The target was a pentapeptide repeat-containing protein from an unclassified Halodesulfovibrio, and the sequence used may be just one domain of it.

Target sequence: MRQSHFELLSNGSRAWNNWRNEYPEVEPDLSSADLSEKNLSGYNLHSCNLQHATLANCDLQDVNLTNANLEGANLAGSYVYWTTLSNAKICMLQLAKANVWKPIM

Its site lay mostly toward the C-terminus. It included a helical stretch (M92, L93, L95, A96), strand residues (Y79, Y81, W82, N99, V100, W101) and loop residues (D59, Q61, D62, A98, K102, P103).

The starting design was a 74-residue minibinder with three helices, which could not be placed on the target with confidence.

Starting sequence: SRLPKKYLKQLSEVNKKLLNGEIEIDEAADQEFEIIMKAQDEGFSIKKPSPEDKRQVKEILRQLKEGIEKAEAQ

Predicted complex (target, then binder):
């Protein structure tokens, strides 16, 4: 992961999303990050590298994960509600460990 | 987040029971539908679920359970 990208998450979803809009060419590197138990609801995580990240027990309600790379990510106990997963690299076994309601595939 | 933690925990418990084999897909979908309806009735800002939403949930749960069974058979 890139430490500066990981630290930007603490600025809240509005600040994160503004940064994403200002620099749309950047693909955040959150690989192997420990994001467990965070409230990430509403974050724009499109095209993020989340390979091997820990997203256990995260609130992912309304998160945009379009084109995100979630290979090897741990989603156990997370809340995948109205989460956008279009073209994300994720398998059904990973989702089976999450709480799922109306994802956008 | 739109759903308070008490409802998130209830939904999580339904999913655990499904994966542990304590309930089947139809019952899990029914229980999840009821939890979302109660949250909506209490005035939380969420979309009212429809019968089509329940059908979609059943299909997702079926695919997830099949994926787990396939992985365990290997």
């Amino acid at each position: 992961m890139r430490q500066s990208h990981f630290e930007l998450l603490s600025n809240g979803s509005r600040a994160w999303n503004n940064w994403r809009n200002e620099y749309p060419e950047v693909e955040p590197d959150l690989s192997s990050a420990d994001l467990s138990e965070k409230n990430l609801s509403g974050y724009n995580l499109h095209s993020c590298n989340l390979q091997h990240a820990t997203l256990a027990n995260c609130d992912l309600q309304d998160v945009n994960l379009t084109n995100a790379n979630l290979e090897g990510a741990n989603l156990a106990g997370s809340y995948v509600y109205w989460t956008t997963l279009s073209n994300a690299k994720i398998c059904m076994l990973q989702l089976a460990k999450a709480n799922v309601w109306k994802p956008i595939m | 987040s739109r759903l308070p933690k008490k409802y998130l925990k209830q939904l999580s418990e339904v999913n655990k029971k499904l994966l542990n084999g304590e309930i089947e897909i139809d019952e899990a979908a029914d229980q999840e539908f009821e939890i979302i309806m109660k949250a909506q009735d209490e005035g939380f800002s969420i979309k009212k679920p429809s019968p089509e939403d329940k059908r979609q949930v059943k299909e997702i749960l079926r695919q997830l359970k099949e994926g787990i069974e396939k992985a365990e058979a290997q």

All structures and binding effects described here were model predictions, not experimental findings. Each mutant carried one edit to the binder and was compared with the template, meaning the best design up to that point.

## Mutant 1: F33L

F33L replaced an aromatic ring in binder helix 2, whose contacts were unknown because the template had no reliable placement. The mutant underperformed in silico. It too lacked a dependable pose, so no contact could explain the drop.

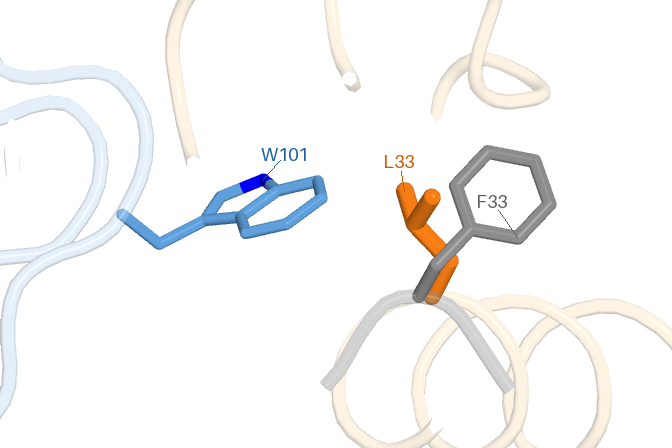
Close-up of F33L near target W101, with the old side chain in gray, the new one in orange and target residues in blue. Each close-up shows one of several predicted models, with close polar atoms joined by dashes; some don't hold up in repeat predictions, and the text doesn't count them.

## Mutant 2: Q63N

Q63N shortened an amide side chain in helix 3, again with no trustworthy contacts to start from. In silico, the mutant was level with the template. Its placement stayed uncertain, and the edit was dropped.

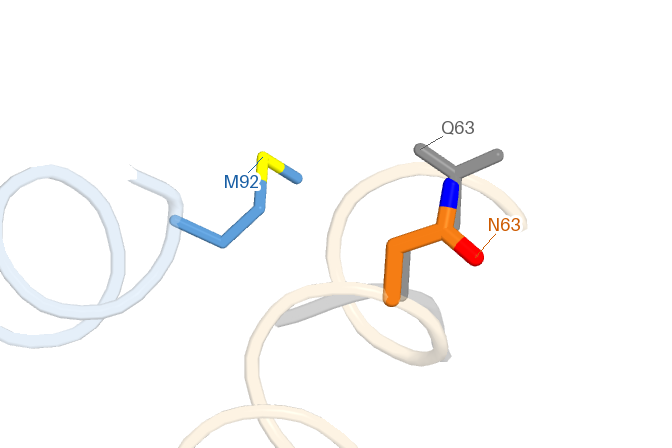
Q63N shown with target M92.

## Mutant 3: N15Q

N15Q lengthened an amide in helix 1, where the asparagine had no assignable partners. This mutant outperformed the template in silico and took its place. The binder now had a confident pose, with Q15 hydrogen bonding to the backbone of target A96, A98 and V100. The extra methylene probably let the amide reach these main-chain groups and anchor the helix.

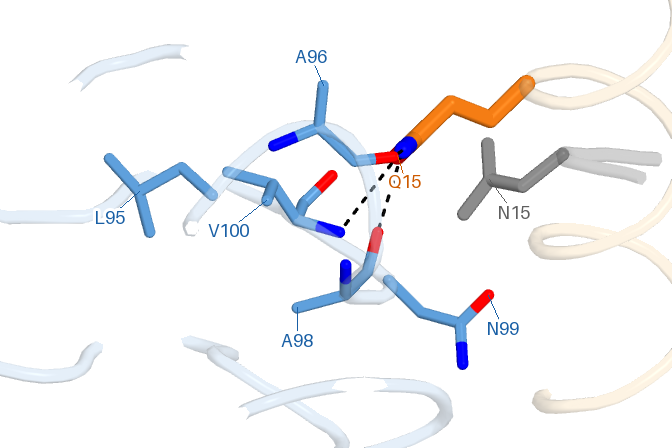
N15Q beside target L95, A96, A98, N99 and V100.

## Mutant 4: I36T

I36 in helix 2 rested against target W101, and I36T made it smaller and more polar. The result underperformed in silico. The pose became uncertain again, suggesting that the indole needed a nonpolar partner here and that threonine covered it poorly.

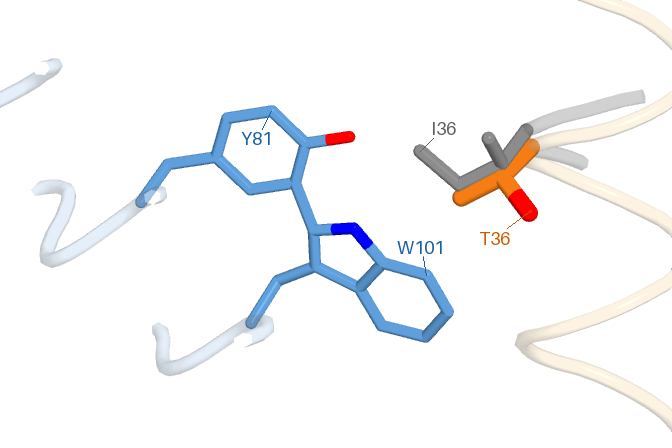
I36T with target Y81 and W101.

## Mutant 5: L8A

L8A trimmed a helix 1 leucine that lay against target Y79 and Y81. It neither outperformed nor underperformed in silico, so L8 stayed. Alanine still touched both tyrosines, and binder I68 picked up a contact with target L93. A methyl group was apparently enough at this spot.

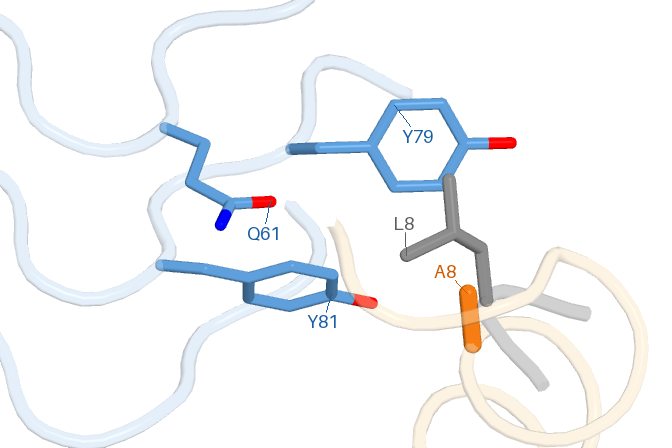
L8A next to target Q61, Y79 and Y81.

## Mutant 6: L64R

L64R put a charged side chain in helix 3, where leucine had nestled against target L95, A96 and V100. In silico, this mutant underperformed. The binder could no longer be placed reliably, most likely because a long, charged residue fitted badly into a hydrophobic patch.

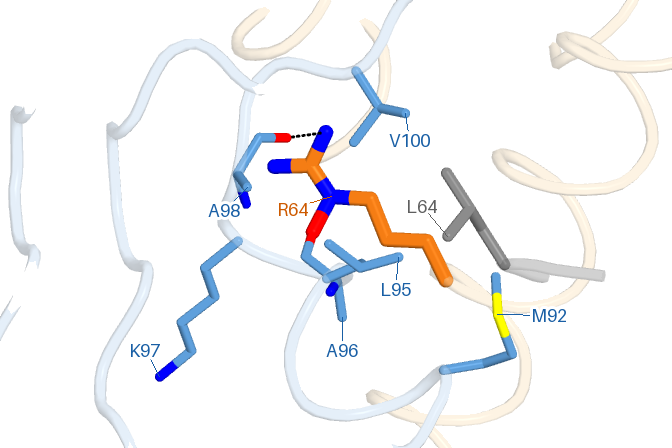
L64R among target M92, L95, A96, K97, A98 and V100.

## Mutant 7: G67A

G67A added a methyl group in helix 3, where glycine only grazed target M92. The mutant outperformed in silico by a wide margin and became the template, now carrying N15Q and G67A. A67 made contact with target M92 and L93, and binder I60 also reached M92. The methyl probably filled a gap against the target helix, and replacing a flexible glycine may have steadied the binder helix too.

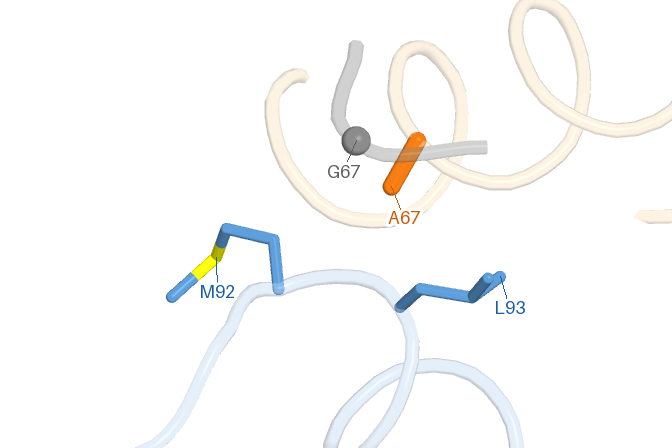
G67A facing target M92 and L93.

## Mutant 8: L3F

L3, in the binder's N-terminal loop, leaned on target W82 and made a backbone hydrogen bond to target Q61. L3F, which enlarged it, underperformed badly in silico. Phenylalanine still met W82, but the hydrogen bond was gone, as was the contact between binder I60 and target M92. The rigid ring may have pushed the loop out of position.

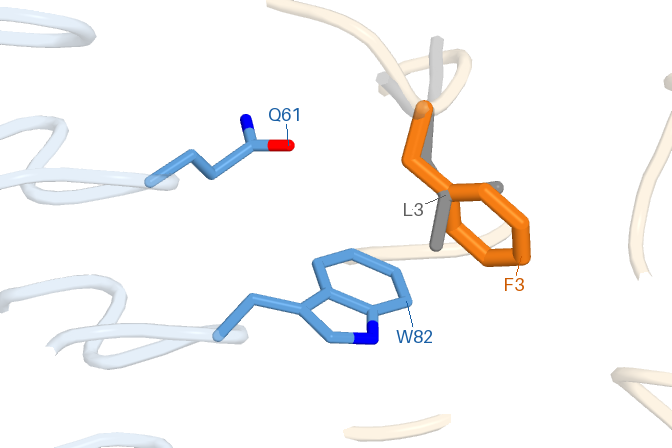
L3F with target Q61 and W82.

## Mutant 9: D53Y

D53Y replaced a helix 3 aspartate that lay against target K102 and formed a salt bridge with it. The mutant heavily underperformed the template in silico. Tyrosine touched K102 but could not pair with its charge, and binder S12 lost its hydrogen bond to target N99. New contacts from binder Q56 to K102 and from binder I60 to target P103 apparently did not compensate.

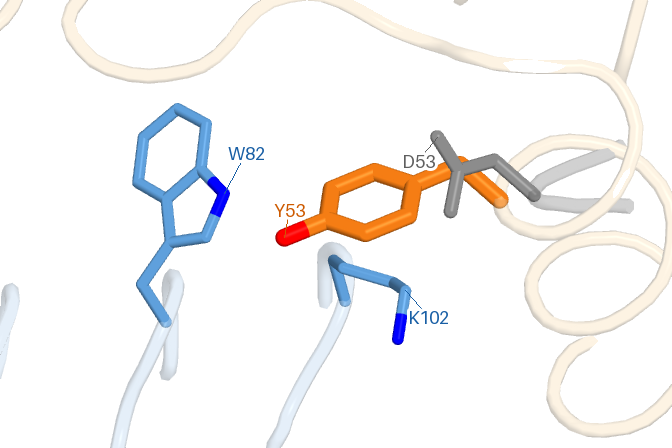
D53Y near target W82 and K102.

## Mutant 10: R2L

R2L made a position in the N-terminal loop hydrophobic, where arginine had formed a salt bridge with target D62. It underperformed in silico. Leucine settled against target S41 and Q61, while binder S1 hydrogen bonded to D62. These contacts seemed a poor exchange for the charge pair.

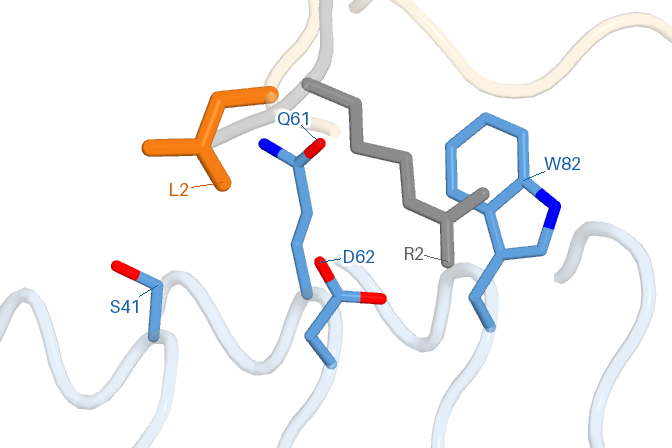
R2L alongside target S41, Q61, D62 and W82.

## Mutant 11: D53N

D53N swapped the helix 3 partner of target K102 for a neutral residue of nearly the same shape. In silico, the mutant underperformed by a large margin. Asparagine stayed against K102 without a salt bridge, and binder L8 lost its backbone hydrogen bond to target Y81. With size almost unchanged, the missing charge was the likeliest cause.

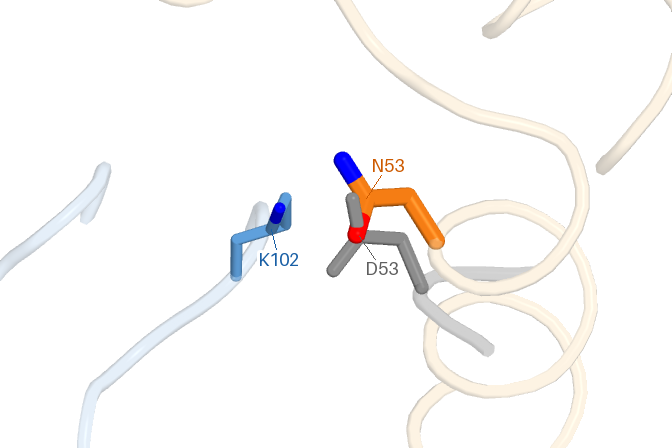
D53N opposite target K102.

## Mutant 12: E32R

E32R reversed the charge of a helix 2 residue that lay along target W101. The template was kept, as the mutant underperformed in silico. Arginine still touched W101 and added a hydrogen bond to the backbone of target V100. However, binder S12 lost its bond to target N99, and binder Q63 came away from target M92. The longer side chain may have shifted the binder.

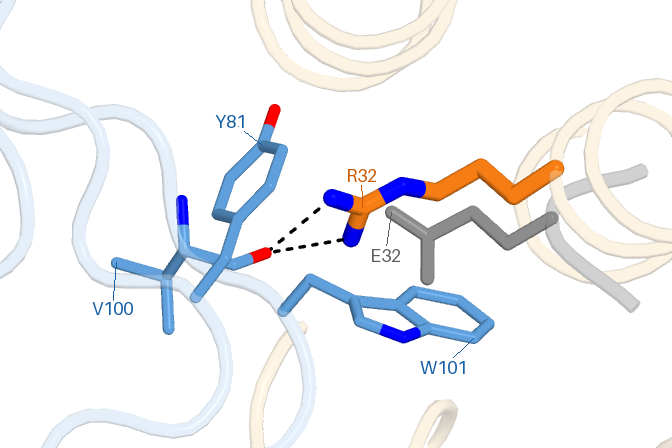
E32R with target Y81, V100 and W101.

## Mutant 13: L64F

L64F placed an aromatic ring at the helix 3 position that contacted target L95, A96 and V100. This edit underperformed in silico. Phenylalanine kept those partners and added target M92, and binder Q15 gained a backbone bond to A96. Yet binder L8 and S12 lost their hydrogen bonds to target Y81 and N99, and binder I60 left M92. Taken with L64R, this suggested a patch that suited a nonpolar residue of leucine's size.

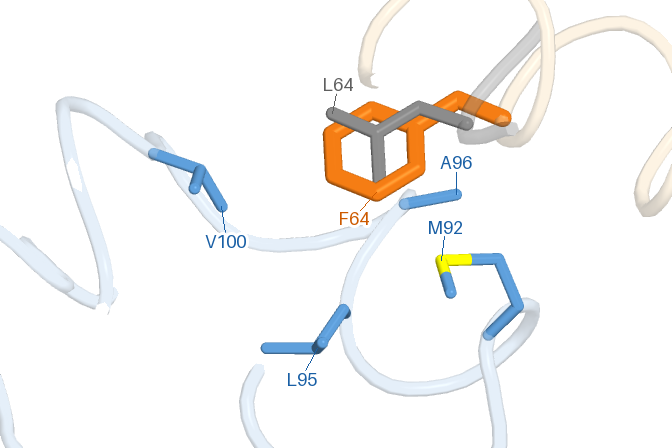
L64F against target M92, L95, A96 and V100.

## Mutant 14: D53Q

D53Q introduced a longer, neutral amide at the helix 3 salt bridge to target K102. The mutant underperformed severely in silico. Glutamine touched the lysine without pairing with it, and binder I60 lost contact with target M92. Tyrosine, asparagine and glutamine had all kept a contact with K102, so their shared weakness was probably the lack of a negative charge.

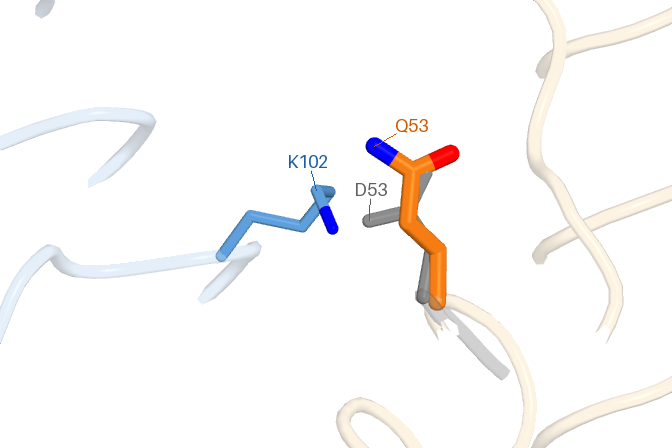
D53Q beside target K102.

## Mutant 15: V57P

V57P put proline into helix 3, where valine had pressed on target W101. In silico, it underperformed the template by far. Proline touched W101 and K102, binder Q56 bonded to the backbone of target P103, and binder I60 moved from target M92 to P103. Proline lacks the backbone NH that a helix needs, so it probably distorted this part of the binder.

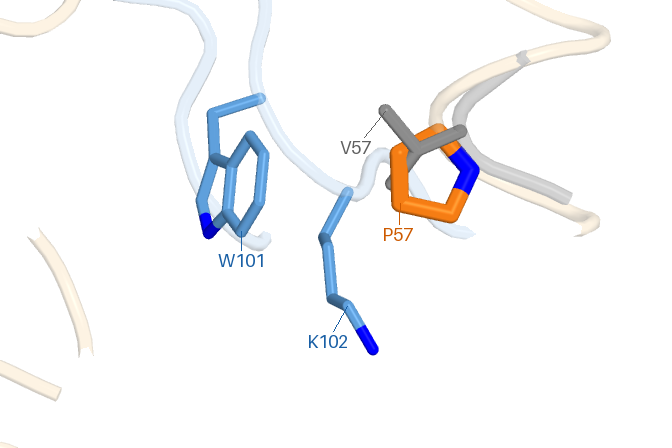
V57P with target W101 and K102.

## Mutant 16: S12A

S12A removed a hydroxyl from helix 1, where serine had hydrogen bonded to target N99. The mutant outperformed in silico and was adopted as the template. Alanine sat against N99 and made a backbone hydrogen bond with target Y81. A small, helix-favoring residue may have allowed a closer fit, and the serine's bond was evidently dispensable.

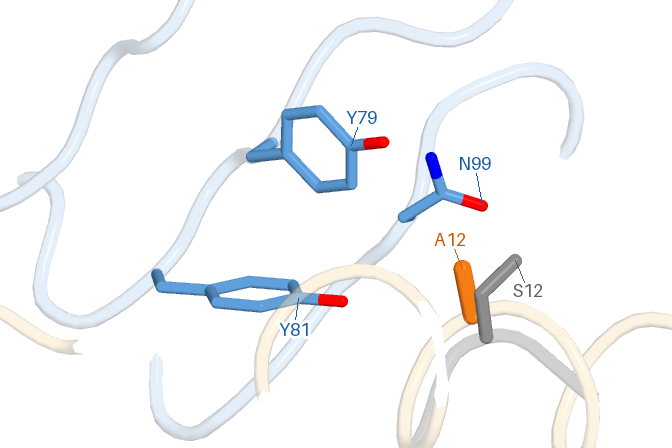
S12A near target Y79, Y81 and N99.

## Mutant 17: A67V

A67V enlarged the helix 3 alanine, which in this template touched target M92. The two designs performed about equally in silico, and alanine was retained. Valine reached both M92 and L93, and binder S1 met target Q61, but binder L64 lost its contact with M92. Either small nonpolar residue seemed able to fill the space left by glycine.

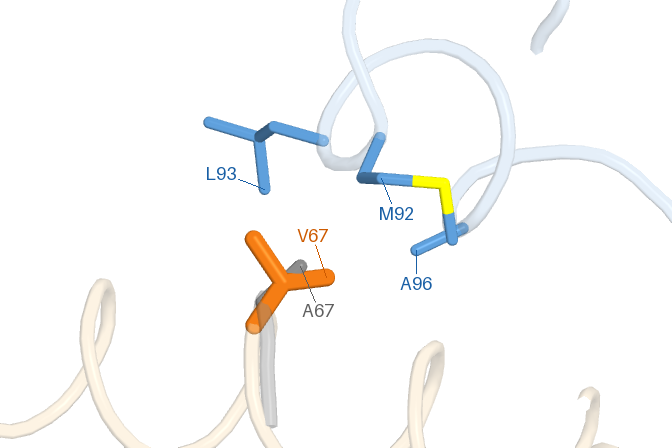
A67V facing target M92, L93 and A96.

## The final design

The best design was mutant 16, carrying N15Q, G67A and S12A. It far outperformed the starting design in silico and had a confidently predicted interface.

Final sequence: SRLPKKYLKQLAEVQKKLLNGEIEIDEAADQEFEIIMKAQDEGFSIKKPSPEDKRQVKEILRQLKEAIEKAEAQ

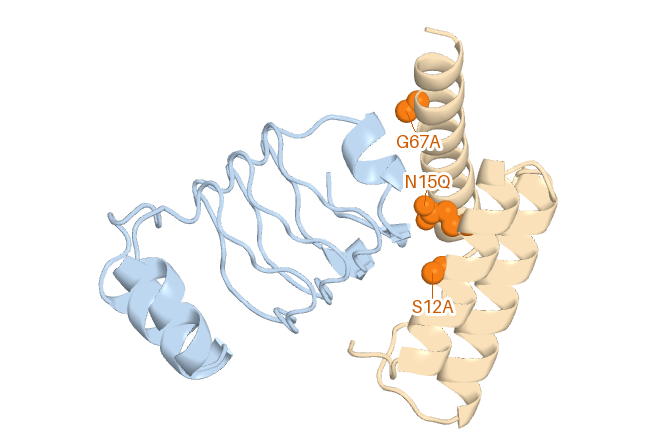
The final complex, with the target in pale blue, the binder in pale orange and the side chains that differ from the start as orange spheres.

## What the target wanted

The predictions favored nonpolar cover for two regions of the target. Target W101 was surrounded by binder L11, E32, F33, I36 and V57. The patch formed by target M92, L93, L95, A96 and V100 met binder Q63, L64, A67, I68 and A71. There, leucine was preferred at position 64 and a small nonpolar side chain at 67. Near the target's other aromatics, binder L3 and I46 lay on W82, while position 8 accepted leucine or alanine against Y79 and Y81.

The favored polar anchors were binder Q15 reaching the backbone of target A98 and V100, and a negative charge at binder position 53 for target K102. Arginine at binder position 2 was preferred to leucine near target D62. At position 12, alanine did better than serine.

The predictions argued most strongly against neutralizing binder D53, placing proline at 57, putting phenylalanine at 3 or leaving glycine at 67. They also disfavored arginine at 32, arginine or phenylalanine at 64, threonine at 36 and leucine at 33. Several mutants gained contacts and still underperformed, so a good fit and matched charges appeared to matter more than extra contacts.